# Nanobody variants against a Pseudomonas zf-HC2 domain-containing protein

The target is a zf-HC2 domain-containing protein from an unclassified Pseudomonas.

Target sequence, possibly one domain of the protein: MLTCHEVSELGSEFIEGHLNFLRRWAVLMHLRRCSRCELYIKQLELTSRMLQTIPFKDEAVDSQAILKKLNQLDR

Starting nanobody, numbered sequentially rather than by an antibody scheme: QVQLVESGGGLVQAEGSLRLSCLVSGDLFYFYDMGWYRQAPGKQREFVARIDADGGTEYADSVRGRFTISKDNSKKTLYLQMGSLQPEDTAVYYCRLYSLSPYWGQGTQVTVSS

This is the structural model for those sequences.
Amino acid sequence: MLTCHEVSELGSEFIEGHLNFLRRWAVLMHLRRCSRCELYIKQLELTSRMLQTIPFKDEAVDSQAILKKLNQLDR
Amino acid sequence: QVQLVESGGGLVQAEGSLRLSCLVSGDLFYFYDMGWYRQAPGKQREFVARIDADGGTEYADSVRGRFTISKDNSKKTLYLQMGSLQPEDTAVYYCRLYSLSPYWGQGTQVTVSS
């Protein structure tokens, strides 16, 4: 049975789908029993997705393109 | 990096049946609830059915008794079995993964002719 610490260490691999069957099952079983770890994984997934979608570093920010997108979303 | 790919849509006569599939890449399939939504032309996207990670189901009143949501864990696939189809069921059907910021598929067209 996995500990909360072990689940926290496996979180990124779980989200990316890189765990083998036994580790994946062990993580899933723990998450059904531990609401704190469940919340952690949900928040880790959201953060990972946000970081993958933000154009950081090596790109200039185009403020006009951002303003156009925001104006479209307001509609 | 979850991808959701719907399939199984098409043209069917009234009172007919279709089964929609949504293939999910990755293990978040096992963790989050999933569901189906639909959007008819000129209308807002509306809820159709939801299945919890534990297998509990919920249906919109307009489809209760006619549609069945299910999952195949071995194939990471969500299904919607649609029966007794009527022209008002014509819409683009989308699958959804109930993450904190939801994932949506591209949609599959269902057209029910009278």

All the structures and binding effects here are computed predictions, not measurements.

## Y32W+S101Y+Y103E

With Y32W+S101Y+Y103E, the nanobody is predicted to bind far worse than the starting design. Originally, Y32 in CDR1 rests against target K42, while in CDR3 S101 hydrogen-bonds to target R49, and Y103 lies against that arginine and hydrogen-bonds to target E45. The variant cannot be placed reliably. A glutamate facing target E45 may be repelled, but any of the replacements could be responsible.

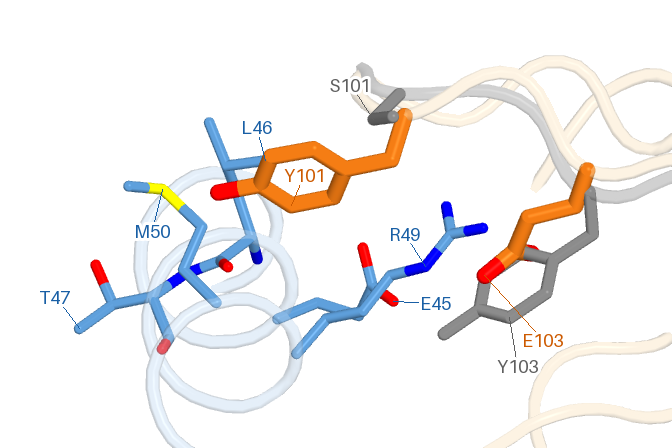
S101Y and Y103E overlaid on the earlier pose near target E45, L46 and R49, with old side chains gray, new ones orange and target residues blue. Only one of the repeated predictions is pictured each time, with dashes for its possible hydrogen bonds; the discussion ignores those that don't recur across predictions.

## S99V

The S99V variant's affinity is estimated to be far below that of the current lead, still the starting design. S99 in CDR3 only grazes target E45, yet valine leaves no dependable binding mode. So slight a contact does not explain the loss; a branched side chain may disturb the loop.

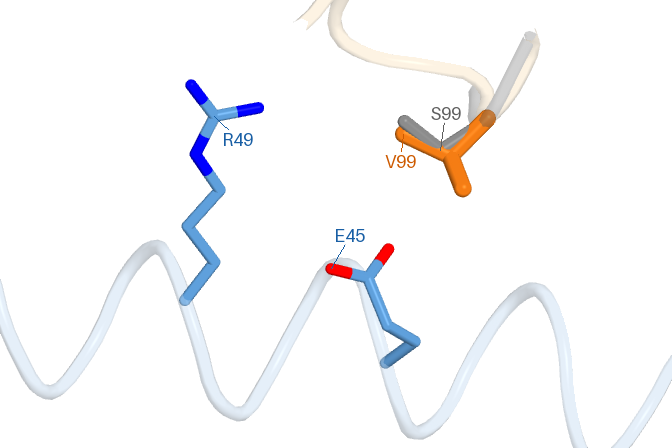
S99V overlaid on the earlier pose, beside target E45 and R49.

## Y30E

Modelling places Y30E far below the current lead. The CDR1 tyrosine lies against target R24 and L28, and with glutamate no clear arrangement emerges. An acid could in principle pair with the arginine, but that apparently cannot replace the ring's broad packing surface.

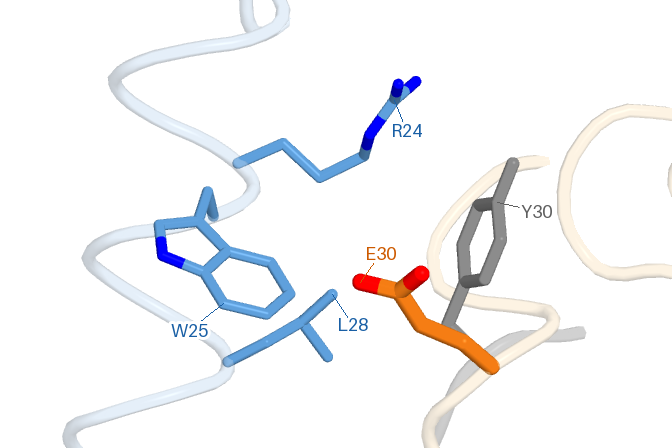
Y30E overlaid on the earlier pose, with target R24, W25 and L28.

## Y98D+L100F+P102D

The Y98D+L100F+P102D variant is expected to bind much less tightly than the current lead. In the lead's CDR3, Y98 makes no lasting target contact, L100 sits against target K42 and L46, and P102 has a backbone hydrogen bond with target R49. The variant's position is uncertain. So much change may reshape the loop.

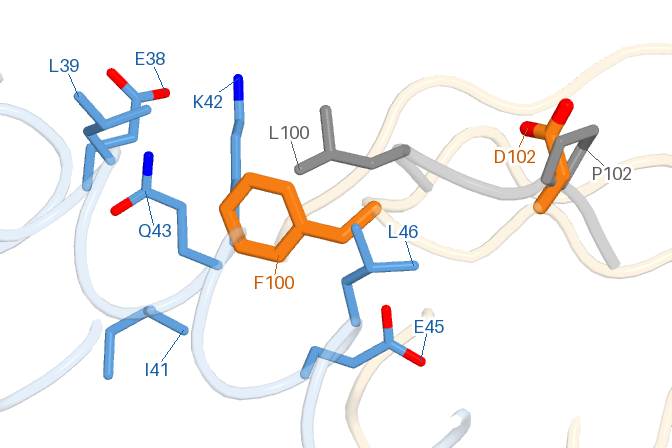
L100F and P102D on the earlier pose, near target K42, E45 and L46.

## D54E

As for D54E, the binder ends up with far weaker predicted binding. D54 in CDR2 forms a salt bridge with target R32, whereas the glutamate variant has no trustworthy placement. Since the charge is unchanged, side-chain length or aspartate's effect on the loop probably matters.

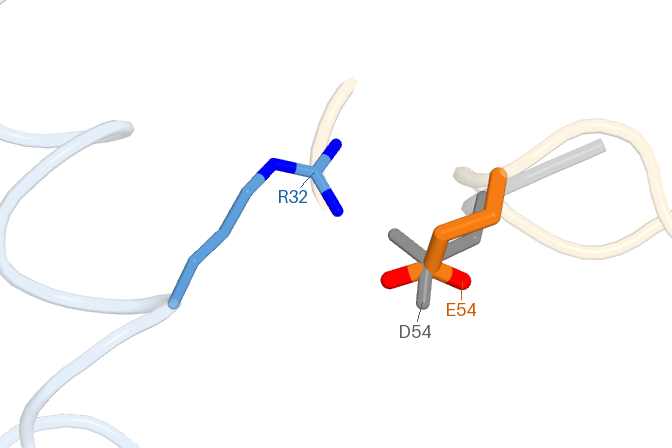
D54E on the earlier pose, beside target R32.

## A53P+L100F+P102G

The estimated affinity of A53P+L100F+P102G is far lower than the current lead's. Binder A53 only brushes target R32, while L100 meets target K42 and L46 and P102 bonds to target R49. No convincing complex emerges. Adding a proline to CDR2 and removing one from CDR3 could alter both backbones, though the bulkier phenylalanine may also contribute.

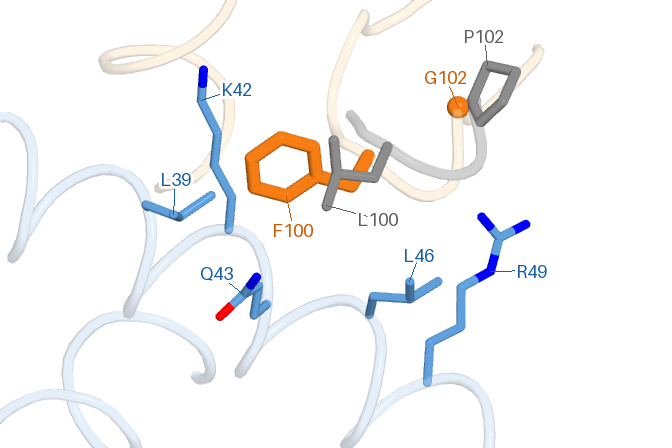
L100F and P102G on the earlier pose, near target K42, L46 and R49.

## Y30F+D52G+L100F

The calculation puts Y30F+D52G+L100F far behind the current lead. The binder loses the hydroxyl of Y30, whose side chain meets target R24 and L28, and the carboxylate of D52, which has no regular target partner. It also gains a ring where L100 meets target K42 and L46. The docking is uncertain, as in the other L100F variants, but none isolates that replacement.

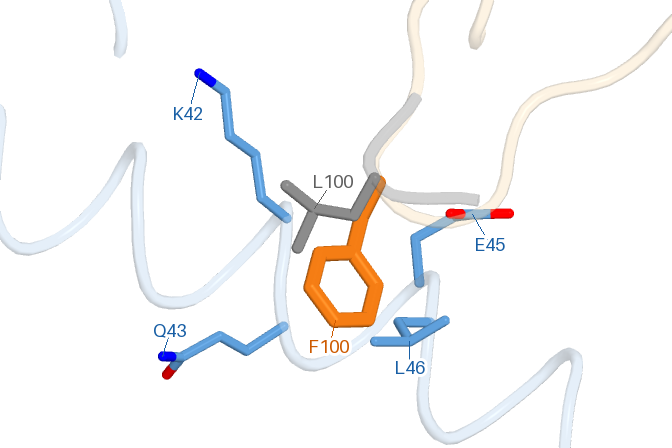
L100F superposed on the earlier pose, with target K42, Q43, E45 and L46.

## L28M

The L28M variant is predicted to hold the target much less tightly than the current lead. Binder L28, in CDR1, leans on target E45, and methionine gives no well-defined complex. Both are hydrophobic, so leucine's compact, branched shape may be what counts.

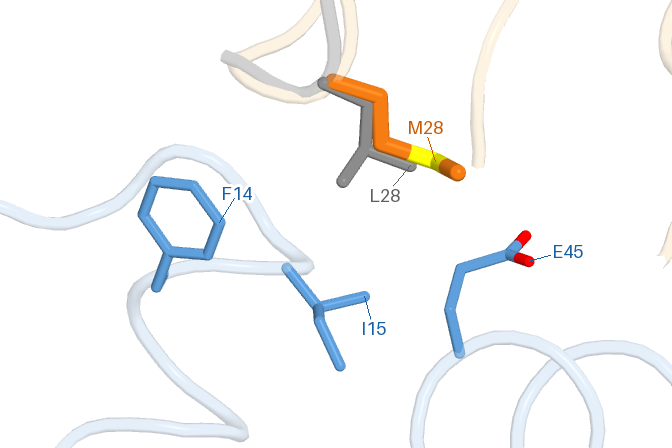
L28M superposed on the earlier pose, near target F14, I15 and E45.

## S99L

With S99L, computed binding ends up far worse. The serine's glancing contact with target E45 gives way to a complex that cannot be modelled reliably. Together with S99V, this suggests that the position needs something small or polar.

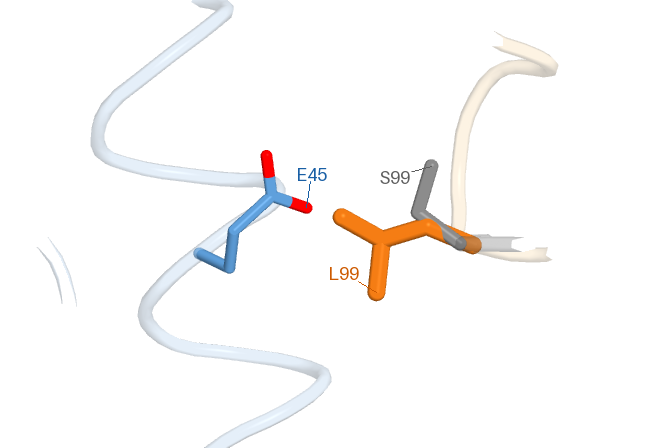
S99L superposed on the earlier pose, beside target E45.

## M34L+G55Y+S101L

The affinity of M34L+G55Y+S101L is estimated to be far higher than the starting design's, so it becomes the current lead and all three replacements carry forward. Binder positions 34 in CDR1 and 55 in CDR2 make no persistent target contact before or after. L101 keeps the backbone hydrogen bond to target R49 and trades serine's other hydrogen bond for packing against that residue. Arginine's long aliphatic stem is a plausible partner for leucine, although the other replacements could help by shaping their loops.

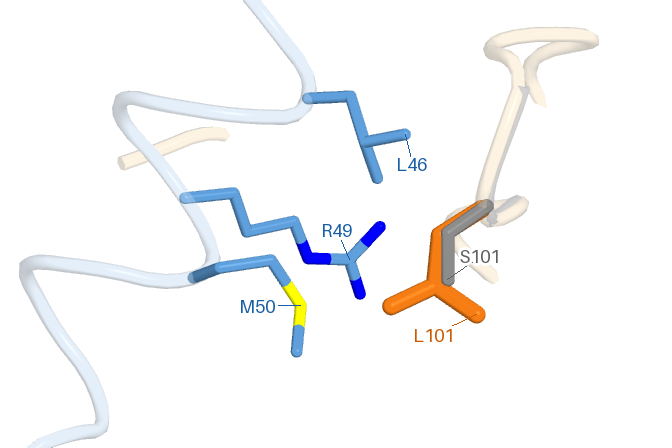
S101L with target L46, R49 and M50.

## L28M+A53V+P102A

Modelling ranks L28M+A53V+P102A far below the new lead. There, binder L28 touches target I15 as well as E45, A53 skims target R32, and P102 keeps its backbone bond to target R49. The variant's contacts cannot be read with confidence. L28M was already unfavorable alone and may be enough to account for this.

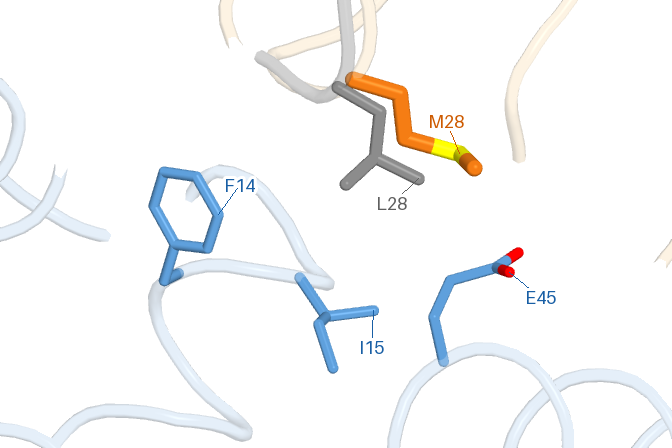
L28M laid onto the earlier pose, with target F14, I15 and E45.

## L100D

The L100D variant is predicted to bind more tightly and becomes the current lead. Leucine touched target K42 and L46, and aspartate keeps only the L46 contact. Elsewhere, binder Q1 gains a hydrogen bond to target S48, and binder D27 settles against target F14. An acid may suit the neighborhood of target K42, but no salt bridge to it appears, so the gain could instead reflect a small adjustment in how the binder sits.

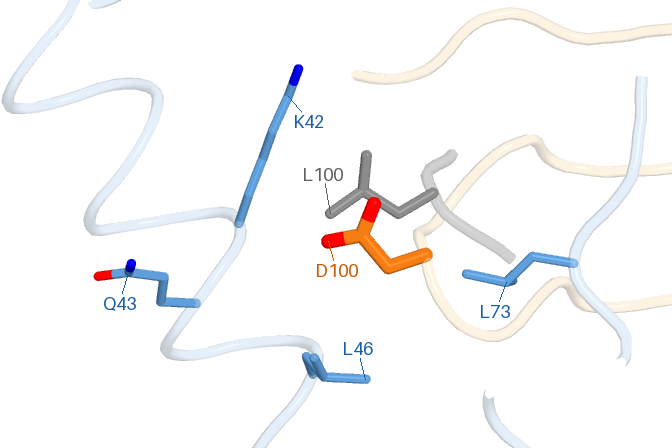
L100D with target K42, Q43, L46 and L73.

## L101Q

As for L101Q, the binder comes out far worse in predicted binding. Leucine provides packing and a backbone hydrogen bond at target R49, while glutamine leaves the placement in doubt. This single change supports the idea that nonpolar contact with the arginine's stem is valuable.

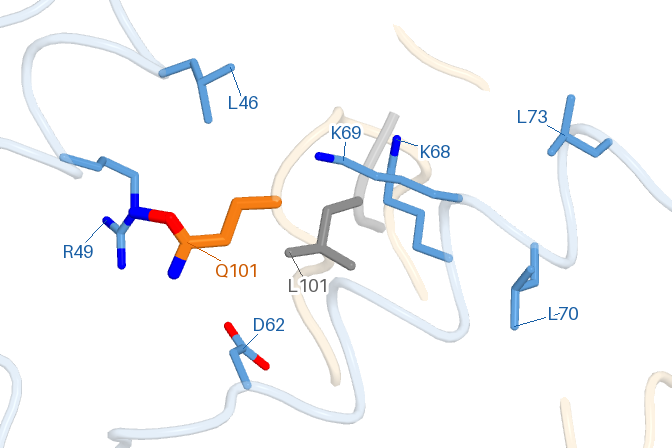
L101Q with target residues including L46, R49, L70 and L73.

## Y103G

The Y103G variant's estimated affinity is far below the current lead's. Glycine removes both the hydroxyl available to bond with target E45 and the ring beside target R49, and no reliable complex remains. Extra backbone flexibility may add to the cost.

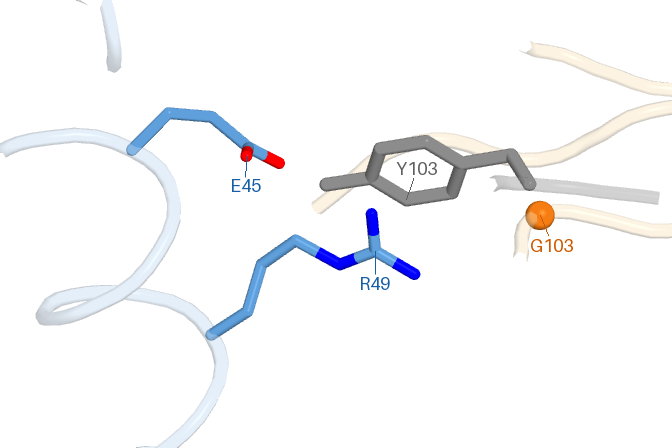
Y103G with target E45 and R49.

## L28E+Y32F+D100V

The prediction sets L28E+Y32F+D100V far below the current lead, and the binder docks differently. Its residue 28 moves from target I15 and E45 to L46, and its residue 32 from target K42 and E45 to E45, L46 and R49. Binder residue 100 leaves target L46 for F14, I15 and E45, with a backbone hydrogen bond to the last. Glutamate may be unwelcome beside target E45, though the rearrangement cannot be assigned to one replacement.

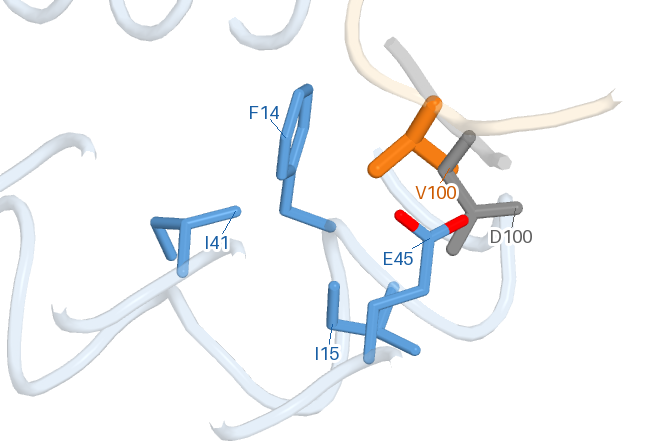
D100V near target F14, I15, I41 and E45, with the old binder laid onto the new pose.

## F31I+D54H+D100L

The F31I+D54H+D100L variant is expected to bind much more weakly than the current lead. F31 in CDR1 nestles among target F14, L31, E38, I41 and K42, whereas isoleucine reaches only F14. H54 loses the salt bridge to target R32. The restored L100 touches target L46 and adds a backbone hydrogen bond to target N71, and binder Y32 gains a hydrogen bond to target E45. Meanwhile, binder Q1 loses its bond to target S48, and binder D27 and Y30 part from target G17 and R24, respectively. The poorly filled pocket and missing salt bridge are likely contributors.

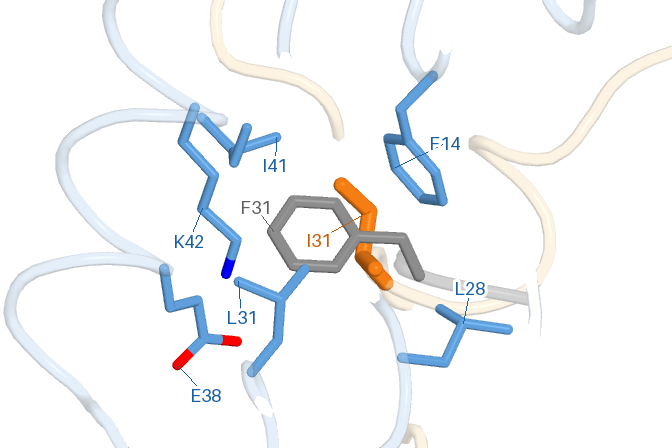
F31I among target F14, L28, L31, E38, I41 and K42.

## L28M+Y30F+Y103T

With L28M+Y30F+Y103T, modelled binding ends up far worse, although most contacts survive. M28 keeps target I15 and E45 and adds F14, and F30 still lies on target R24 and L28. T103 hydrogen-bonds to target R49, giving up the tyrosine's packing there and its bond to target E45, which binder Y32 now bonds instead. Losing that ring may matter, but the contacts do not readily explain so large a drop.

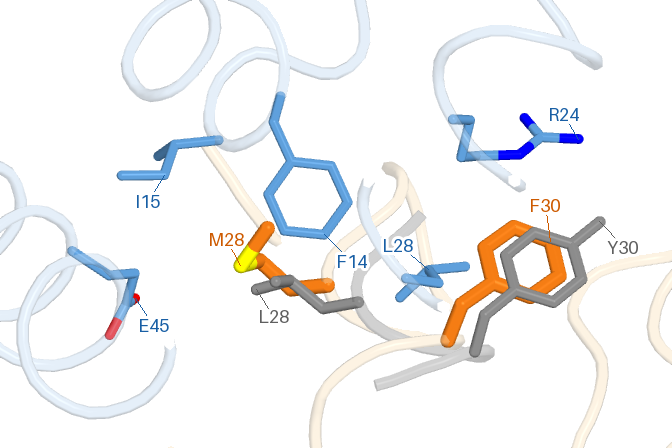
L28M and Y30F with target F14, I15, R24, L28 and E45.

## A53Y+L101S+P102V

The affinity of A53Y+L101S+P102V is estimated to be far lower than the current lead's. Binder A53 and P102 now only skim target R32 and R49, respectively, while L101 lies against target R49. The variant has no credible docking. Returning to serine presumably forfeits the leucine's packing, and the other changes may strain their loops.

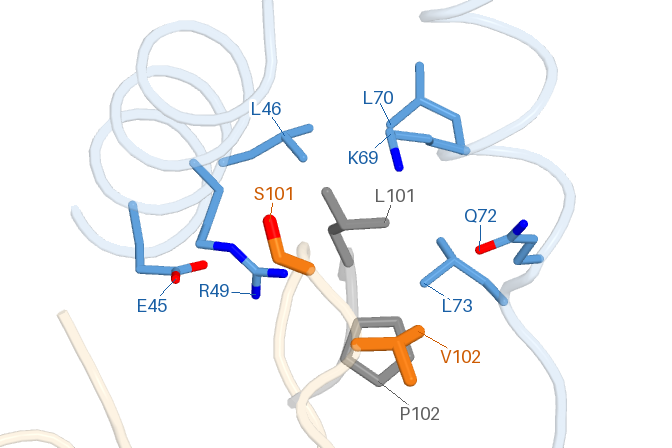
L101S and P102V on the earlier pose, near target E45, L46 and R49.

## L28F+Y30P+F31Y

Modelling places L28F+Y30P+F31Y far below the current lead. All three sites are CDR1 contacts: binder L28 with target I15 and E45, Y30 with target R24 and L28, and F31 with the pocket around target F14 and I41. The variant cannot be positioned with any certainty. Added bulk, a constrained backbone or a buried hydroxyl could each be to blame.

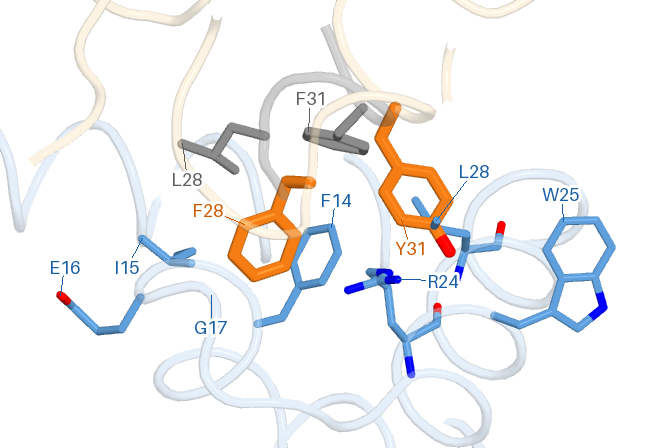
F31Y and L28F on the earlier pose, near target F14, I15, R24 and L28.

## The design carrying M34L+G55Y+L100D+S101L

The best design overall carries M34L+G55Y+L100D+S101L. It is predicted to bind far better than the start, with an interface modelled at moderate confidence.

Final sequence: QVQLVESGGGLVQAEGSLRLSCLVSGDLFYFYDLGWYRQAPGKQREFVARIDADYGTEYADSVRGRFTISKDNSKKTLYLQMGSLQPEDTAVYYCRLYSDLPYWGQGTQVTVSS

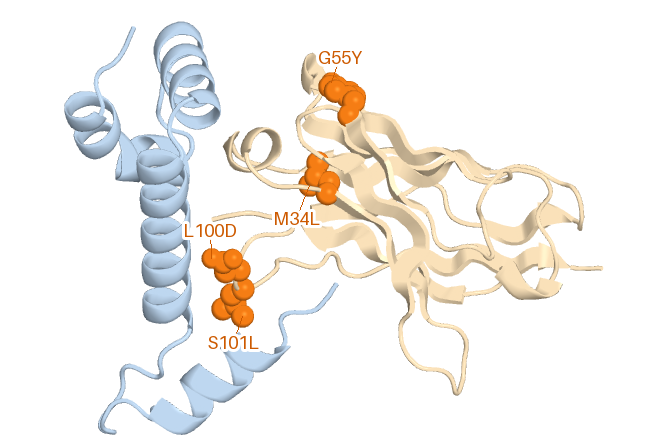
The final complex, with the target pale blue, the binder pale orange and side chains that differ from the start as orange spheres.

## What this target wants from a binder

The predictions favor a CDR1 with phenylalanine at 31 among target F14, L31, E38, I41 and K42, tyrosine at 30 across target R24 and L28, and leucine at 28 against target I15 and E45. Binder Y32 adds packing on target K42 and E45. Acidic side chains meet the target's arginines: binder D27, D54 and E58 pair with target R24, R32 and R75, respectively, and at 54 aspartate is preferred to glutamate.

In CDR3, the models favor serine at 99, aspartate over leucine at 100, leucine at 101 against target R49, and tyrosine at 103 spanning target E45 and R49.

The single replacements argue against methionine at binder position 28, glutamate at 30 or 54, larger hydrophobic residues at 99, glutamine at 101 and glycine at 103. Replacing binder F31, Y32, A53 or P102 is also predicted to be unfavorable, but that evidence comes only from combined changes and is less certain.